A site that mixes exposed hydrophobic side chains with charged residues and open backbone poses a double problem: a binder must cover the greasy parts without stranding the polar ones. Here that site lies on the strands and neighbouring loops and helices of a bacterial Phage-Barnase-EndoU-ColicinE5/D-RelE-like nuclease domain-containing protein, and the binder is a 116-residue nanobody. All structures and binding outcomes here are computed, not measured.

Target sequence: MGAGNSRLYKNTKGALKPEHLMDELRQSGVKFNEEDVVMITKTKKKRLVWLEKGNETKGLKHIIDGHEKDFKNKFGVSKENIPSAIKDIFENGTEISSKRKNNGLEQVYLYKGEYIVITGVGTNGFIVSVYPGGGSR

Starting nanobody: QLQLVESGGGLVQAGGSLRLSCTASGSTSWMGWFRQGPGKEREFVAGILLRDGSAYYADSVKGRFTISRDNAKNTLYLQMNSLKSEDTAVYYCAAQTLSNENDLVWGKGTRVTVSS

The two are predicted to dock like this:
Amino acid sequence: MGAGNSRLYKNTKGALKPEHLMDELRQSGVKFNEEDVVMITKTKKKRLVWLEKGNETKGLKHIIDGHEKDFKNKFGVSKENIPSAIKDIFENGTEISSKRKNNGLEQVYLYKGEYIVITGVGTNGFIVSVYPGGGSR
Amino acid sequence: QLQLVESGGGLVQAGGSLRLSCTASGSTSWMGWFRQGPGKEREFVAGILLRDGSAYYADSVKGRFTISRDNAKNTLYLQMNSLKSEDTAVYYCAAQTLSNENDLVWGKGTRVTVSS
Repeated sequence: MGAGNSRLYKNTKGALKPEHLMDELRQSGVKFNEEDVVMITKTKKKRLVWLEKGNETKGLKHIIDGHEKDFKNKFGVSKENIPSAIKDIFENGTEISSKRKNNGLEQVYLYKGEYIVITGVGTNGFIVSVYPGGGSR
Repeated sequence: QLQLVESGGGLVQAGGSLRLSCTASGSTSWMGWFRQGPGKEREFVAGILLRDGSAYYADSVKGRFTISRDNAKNTLYLQMNSLKSEDTAVYYCAAQTLSNENDLVWGKGTRVTVSS
């Protein structure tokens, strides 16, 4: 094992990276950083999506740096459980918008009484950011 | 056992207006409208959070449709202005409850037909 995992997340019961979905991603031909994958799932529409450890601009680090407080305040989700919450949003939330923006995809989900904005790169399922917000008054 | 009852659908000429209503029999955390046109998948139209009144609109209806709620009557409204033929659909009221946050409860729908 290379540089240690700094406990950015928990993989409760091994559910975050099912091997059959990792195999599907490997066989898809998309470029991804396998050692950095923290969560992979399918949406209700059966699209494969995945979250990497990331950096200041994308992925789990970006989400934590910008939105850790939002996840805690709105859902009671601590930092280490953010990947599990994101998985749950994709699997159990209701997609209400999906449009291309800035060479990527911007989606809005309804989840537990909140609007959740999800951004990605292209349409291949890579997650750039996830945050509560997006409604207007 | 939440029940949603829609009303207000009908036939209207392009450029006209209609107002849809949906009365809920119990508490909701979110209410909204979806629609299904001929040969199309059901699509989101507009929704409102009960907690703070935050509204969200599909791009295709933004600026033409207004969603609102009367909390005392537990009733959701959709004011539809500047109607176009592509707005022809069955409009479904939907709601999210606190007891079943993973599923929407659906009304039976009300038909809107926009003639050109």

Numbering is sequential along each chain rather than by an antibody scheme. Each mutant is built on and compared with the baseline, the best design so far.

The first mutant, A55I with T97S, should come out ahead of the start, and it becomes the baseline. I55 keeps alanine's main-chain hydrogen bond to target S136 and adds another, while binder S54 now meets target G135. Binder position 97 makes no steady contact either way, but the two mutations' contributions cannot be separated.

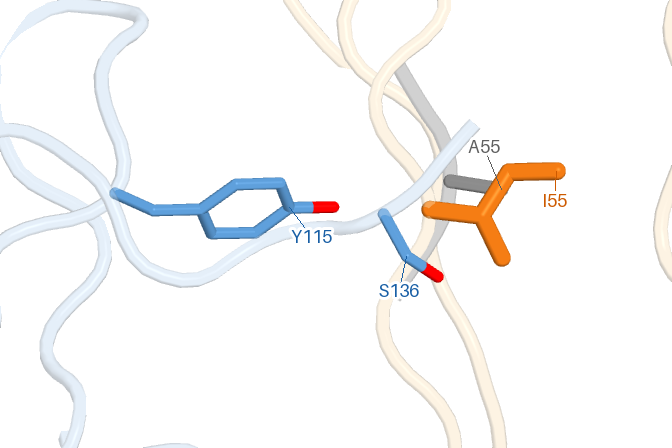
A55I beside target Y115 and S136, with the old side chain gray, the new one orange and target residues blue. Each close-up shows one of several predicted models, with close polar atoms joined by dashes; the text counts only contacts that most of the models share.

Predicted binding under Q96V is severely impaired, so the glutamine stays. It rests against target L110 and hydrogen-bonds to the backbone of target G113. A valine side chain cannot make that bond, but this mutant cannot be placed reliably, so its contacts are unknown.

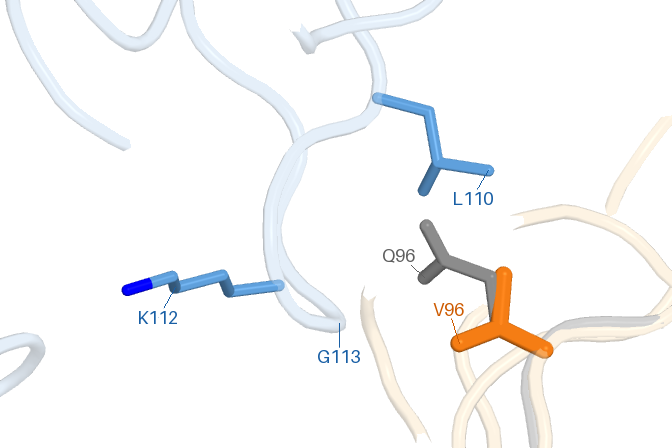
Q96V laid onto the earlier design's pose, with target L110, K112 and G113.

The model suggests that G47Y with Q96S leaves affinity far lower, and neither is kept. S96 retains the bond to target G113 but leaves target L110, and Y47 trades a backbone hydrogen bond to target Y115 for contact with target I116. The nanobody shifts, and its W30 also loses Y115. Crowding at the former glycine is plausible, though either mutation could be responsible.

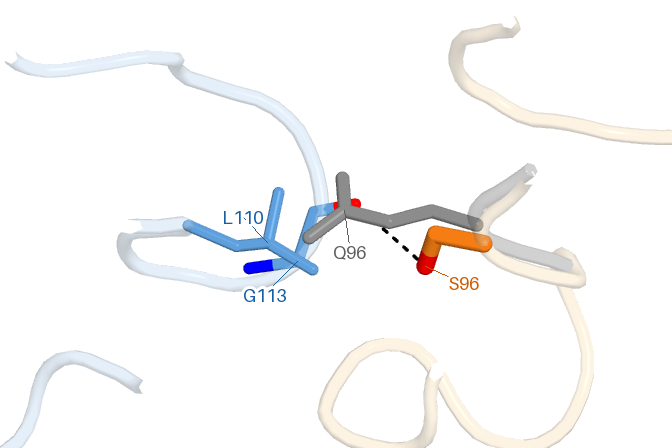
Q96S with target L110 and G113, the old binder laid onto the new pose.

The W30F mutant is expected to bind far more weakly than the baseline and is dropped. Tryptophan covers target L110 and Y115 and hydrogen-bonds to the latter, whereas phenylalanine reaches only L110. The pose moves and binder G47 loses its bond to Y115, so the indole's breadth and NH probably help seat the nanobody.

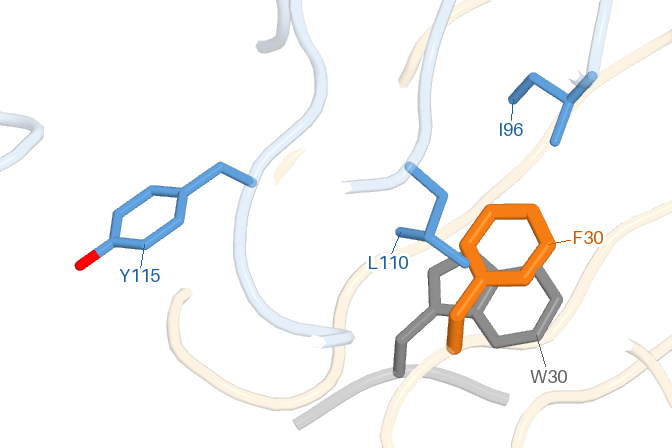
W30F among target I96, L110 and Y115.

If Y56L is tested, it should come out ahead, and it joins the baseline. Tyrosine spreads across target I96, S97, V108, Y115 and G134, of which leucine keeps only V108 and Y115. Binder W30 and F34 now reach target I96, however, and binder N102 bonds to target K44. Despite some losses at binder positions 54 and 55, the smaller side chain may let the surfaces settle together.

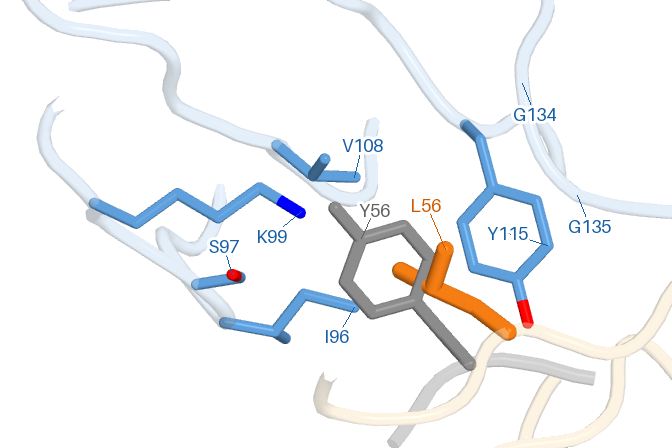
Y56L with target residues including I96, S97, V108 and Y115.

Modelled binding under L56V is impaired, so leucine remains. Valine still touches target Y115 but loses target V108, and binder S54 comes off Y115. Being one carbon shorter, it probably cannot span both residues.

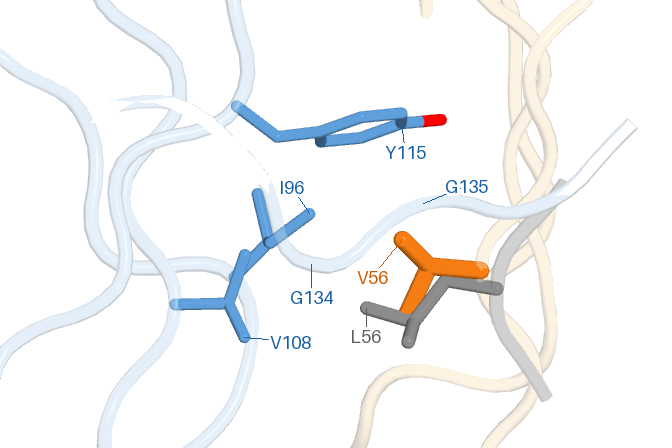
L56V near target I96, V108 and Y115.

The model suggests that D52K raises affinity, and it is carried forward. Aspartate only grazes target R137, whereas lysine forms a salt bridge with target E114. That pairing apparently outweighs the like charge of target K74 nearby.

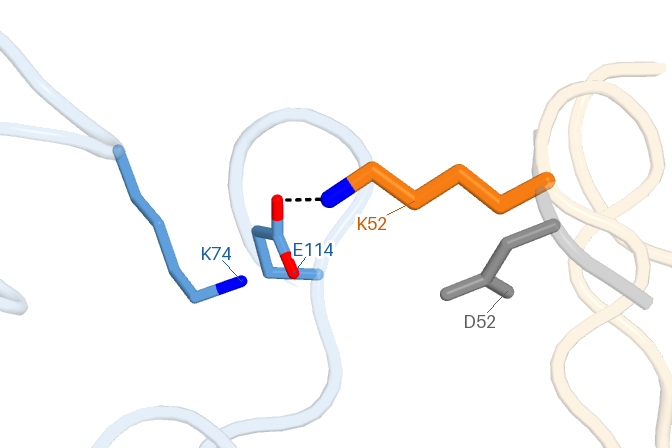
D52K with target K74 and E114.

The L56N mutant is predicted to bind more weakly than the baseline and is set aside. Asparagine keeps target Y115 and adds a hydrogen bond to the backbone of target G134, but gives up target V108. Since it is close to leucine in size, hydrophobic character seems to matter here.

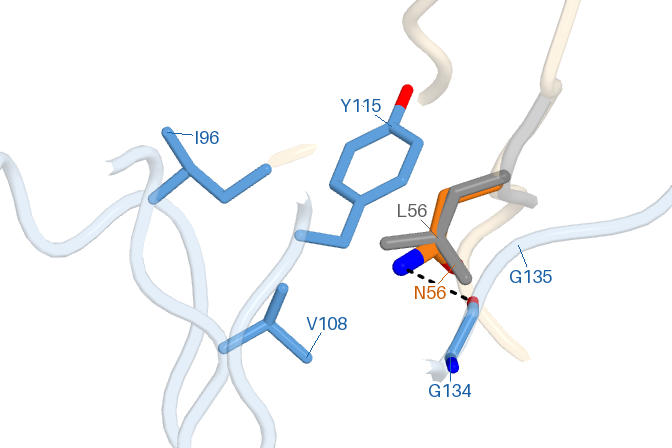
L56N with target V108, Y115, G134 and their neighbours.

Made again on the present baseline, Q96V should fall far behind, and it is discarded. The glutamine now hydrogen-bonds to target T94 while touching target L110, and valine keeps only the L110 contact. Binder W30 and G47 also lose their bonds to target Y115, suggesting a disturbance that spreads across the interface.

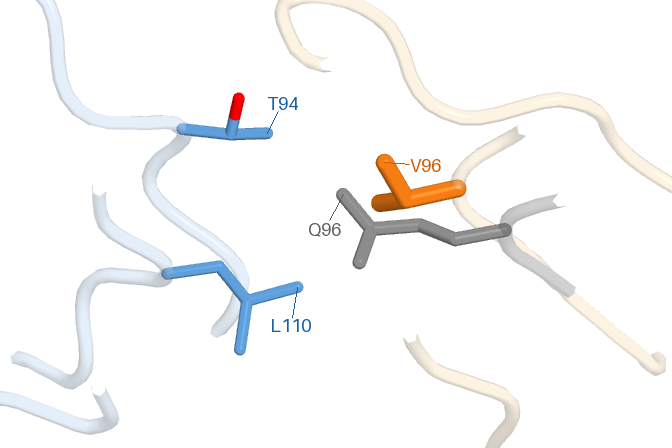
Q96V beside target T94 and L110.

With I55M and L56I together, computed binding is greatly impaired, and the baseline stands. Methionine loses the main-chain bond to target S136 and merely brushes that loop. Isoleucine keeps target V108 but exchanges target Y115 for I116, and binder G47 loses its Y115 bond too. Either mutation, or both, could account for the drop.

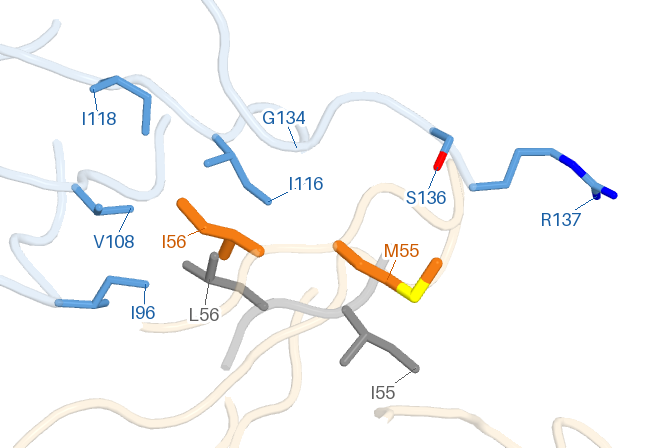
I55M and L56I with target residues including V108, I116 and S136.

The model puts affinity lower for L49E with G53A, so neither is retained. Leucine lies along target G113, E114 and Y115; glutamate gains a backbone hydrogen bond to Y115 but loses E114, perhaps through repulsion between the acids. Binder position 53 goes from a glancing contact to no steady one, and its share is unresolved.

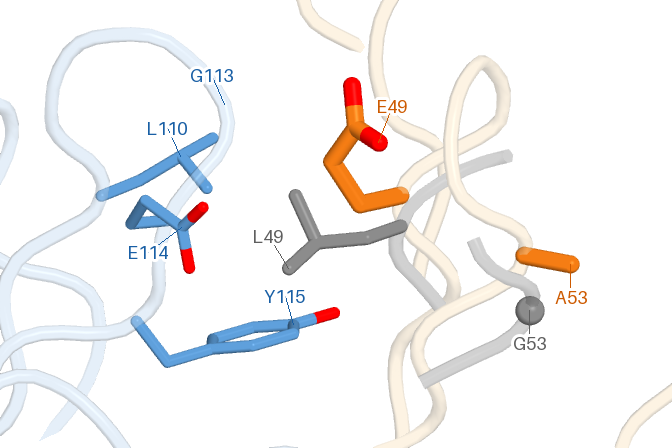
L49E and G53A with target L110, G113, E114 and Y115.

The L49N mutant is expected to show much weaker binding than the baseline, so leucine is kept. Asparagine touches target G113 and bonds to its backbone but abandons target E114 and Y115. Binder W30 and F44 also lose target I96 and S97, respectively. One hydrogen bond seems a poor substitute for leucine's broad packing.

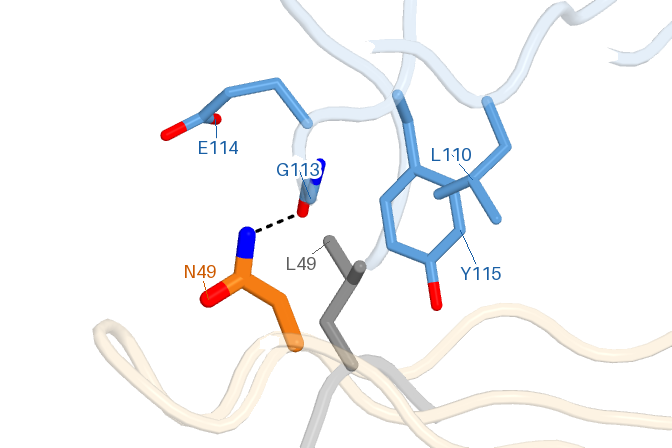
L49N against target L110, G113, E114 and Y115.

If I55L and Q96Y are tested together, they should trail the baseline, which stays unchanged. Leucine loses the main-chain bond to target S136, and tyrosine lies on target L110 and G113 without bonding to target T94. Binder K52's salt bridge and N102's hydrogen bonds disappear as well, though neither mutation can be singled out.

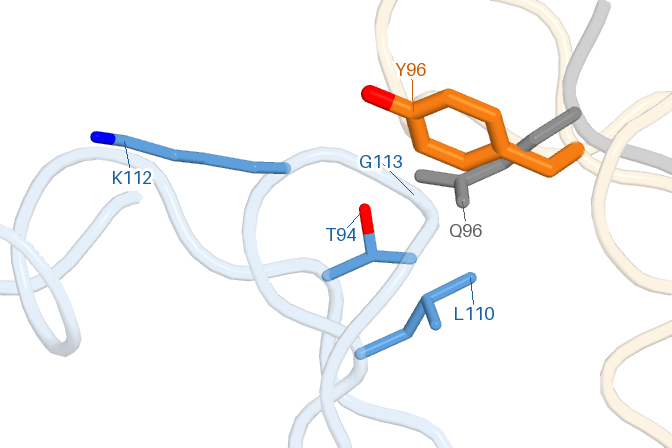
Q96Y with target T94, L110, K112 and G113.

Predicted binding under G53Y is essentially preserved, and the baseline keeps its glycine. Both residues only skim target S136 and R137, so there appears to be room for a ring but little for it to grip. Binder S54 loses its packing against target Y115 at no evident cost.

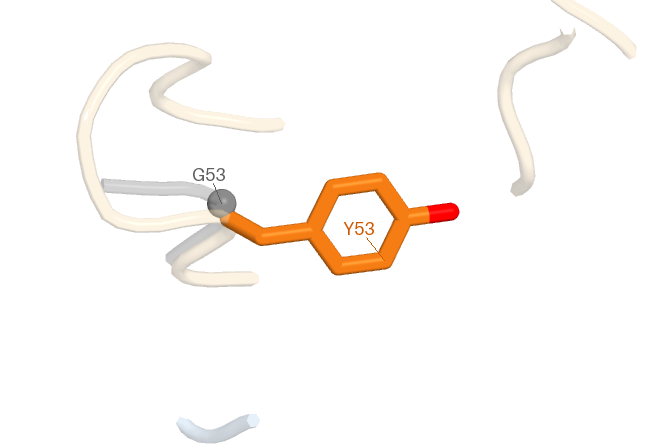
G53Y, with no target residue close enough to be drawn.

The model suggests that I55D with Q96L leaves affinity far lower, and both are dropped. The main-chain bond from binder position 55 slips from target S136 to G135, while L96 keeps target L110 but loses the bond to target T94. The shifted pairing, the nonpolar residue at 96, or both may be to blame.

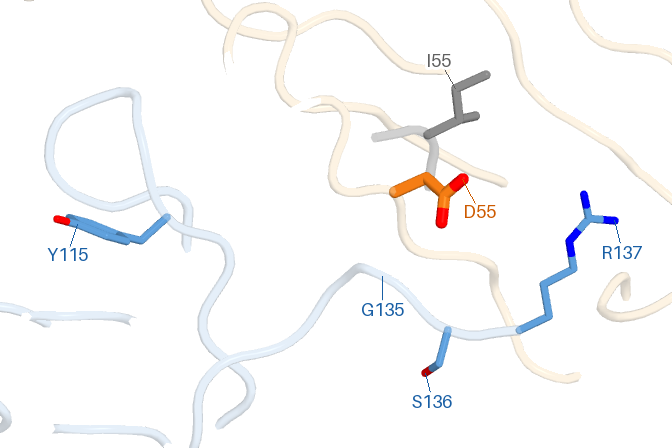
I55D near target Y115, G135, S136 and R137.

The Q96T mutant is expected to bind about on par with the baseline and does not replace it. Threonine lacks the bond to target T94 and scarcely reaches target L110, but binder L56, E101 and N102 gain contacts with target G135, K112 and N92, respectively, which may compensate. Since the similarly shaped valine fares so much worse, polarity may matter more here than any particular hydrogen bond.

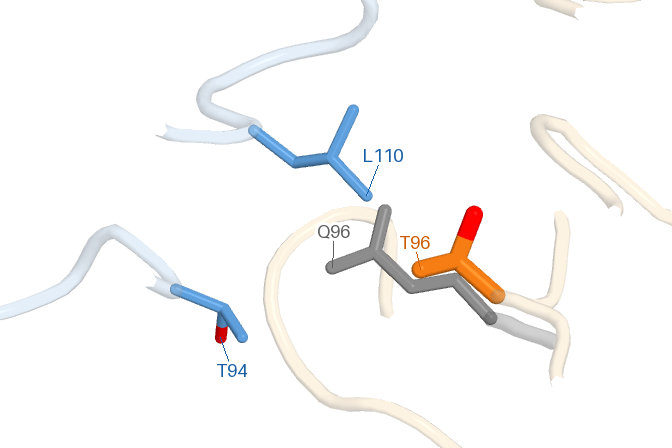
Q96T beside target T94 and L110.

The best design of the series carries A55I, T97S, Y56L and D52K. It is predicted to bind far better than the start, with a confidently modelled interface.

Its sequence: QLQLVESGGGLVQAGGSLRLSCTASGSTSWMGWFRQGPGKEREFVAGILLRKGSILYADSVKGRFTISRDNAKNTLYLQMNSLKSEDTAVYYCAAQSLSNENDLVWGKGTRVTVSS

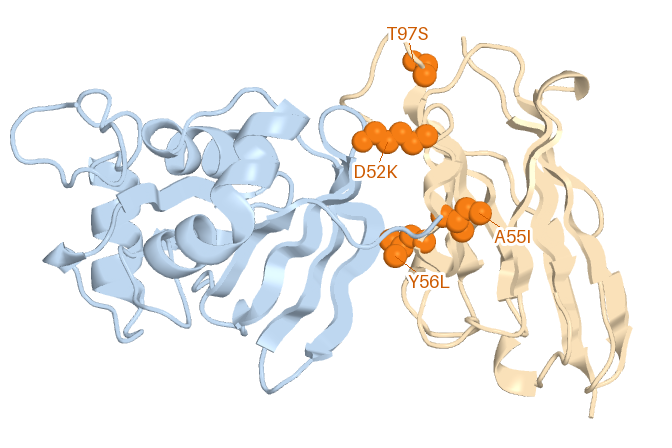
The whole final complex, target pale blue and binder pale orange, with side chains that differ from the start as orange spheres.

The predictions favor a binder that surrounds target Y115 and covers the adjoining hydrophobic patch of target I96, V108 and L110. On the nanobody, that means tryptophan at 30 and leucines at 49 and 56, with F34 and F44 over target I96 and backbone hydrogen bonds linking G47, I48 and S54 to target Y115. Around this core they favor lysine at 52 opposite target E114, isoleucine at 55 with its main chain paired to target S136, and a polar glutamine or threonine at 96. Binder position 53 tolerates bulk without benefit.

They argue against phenylalanine at 30, asparagine at 49, valine at 96, and a bulkier, shorter or polar replacement for leucine at 56. Bulk at 47, an acid at 49, leucine or tyrosine at 96 and replacements for I55 are also suspect, though seen only in double mutants. Above all, they disfavor giving up hydrophobic packing in the core for one more hydrogen bond.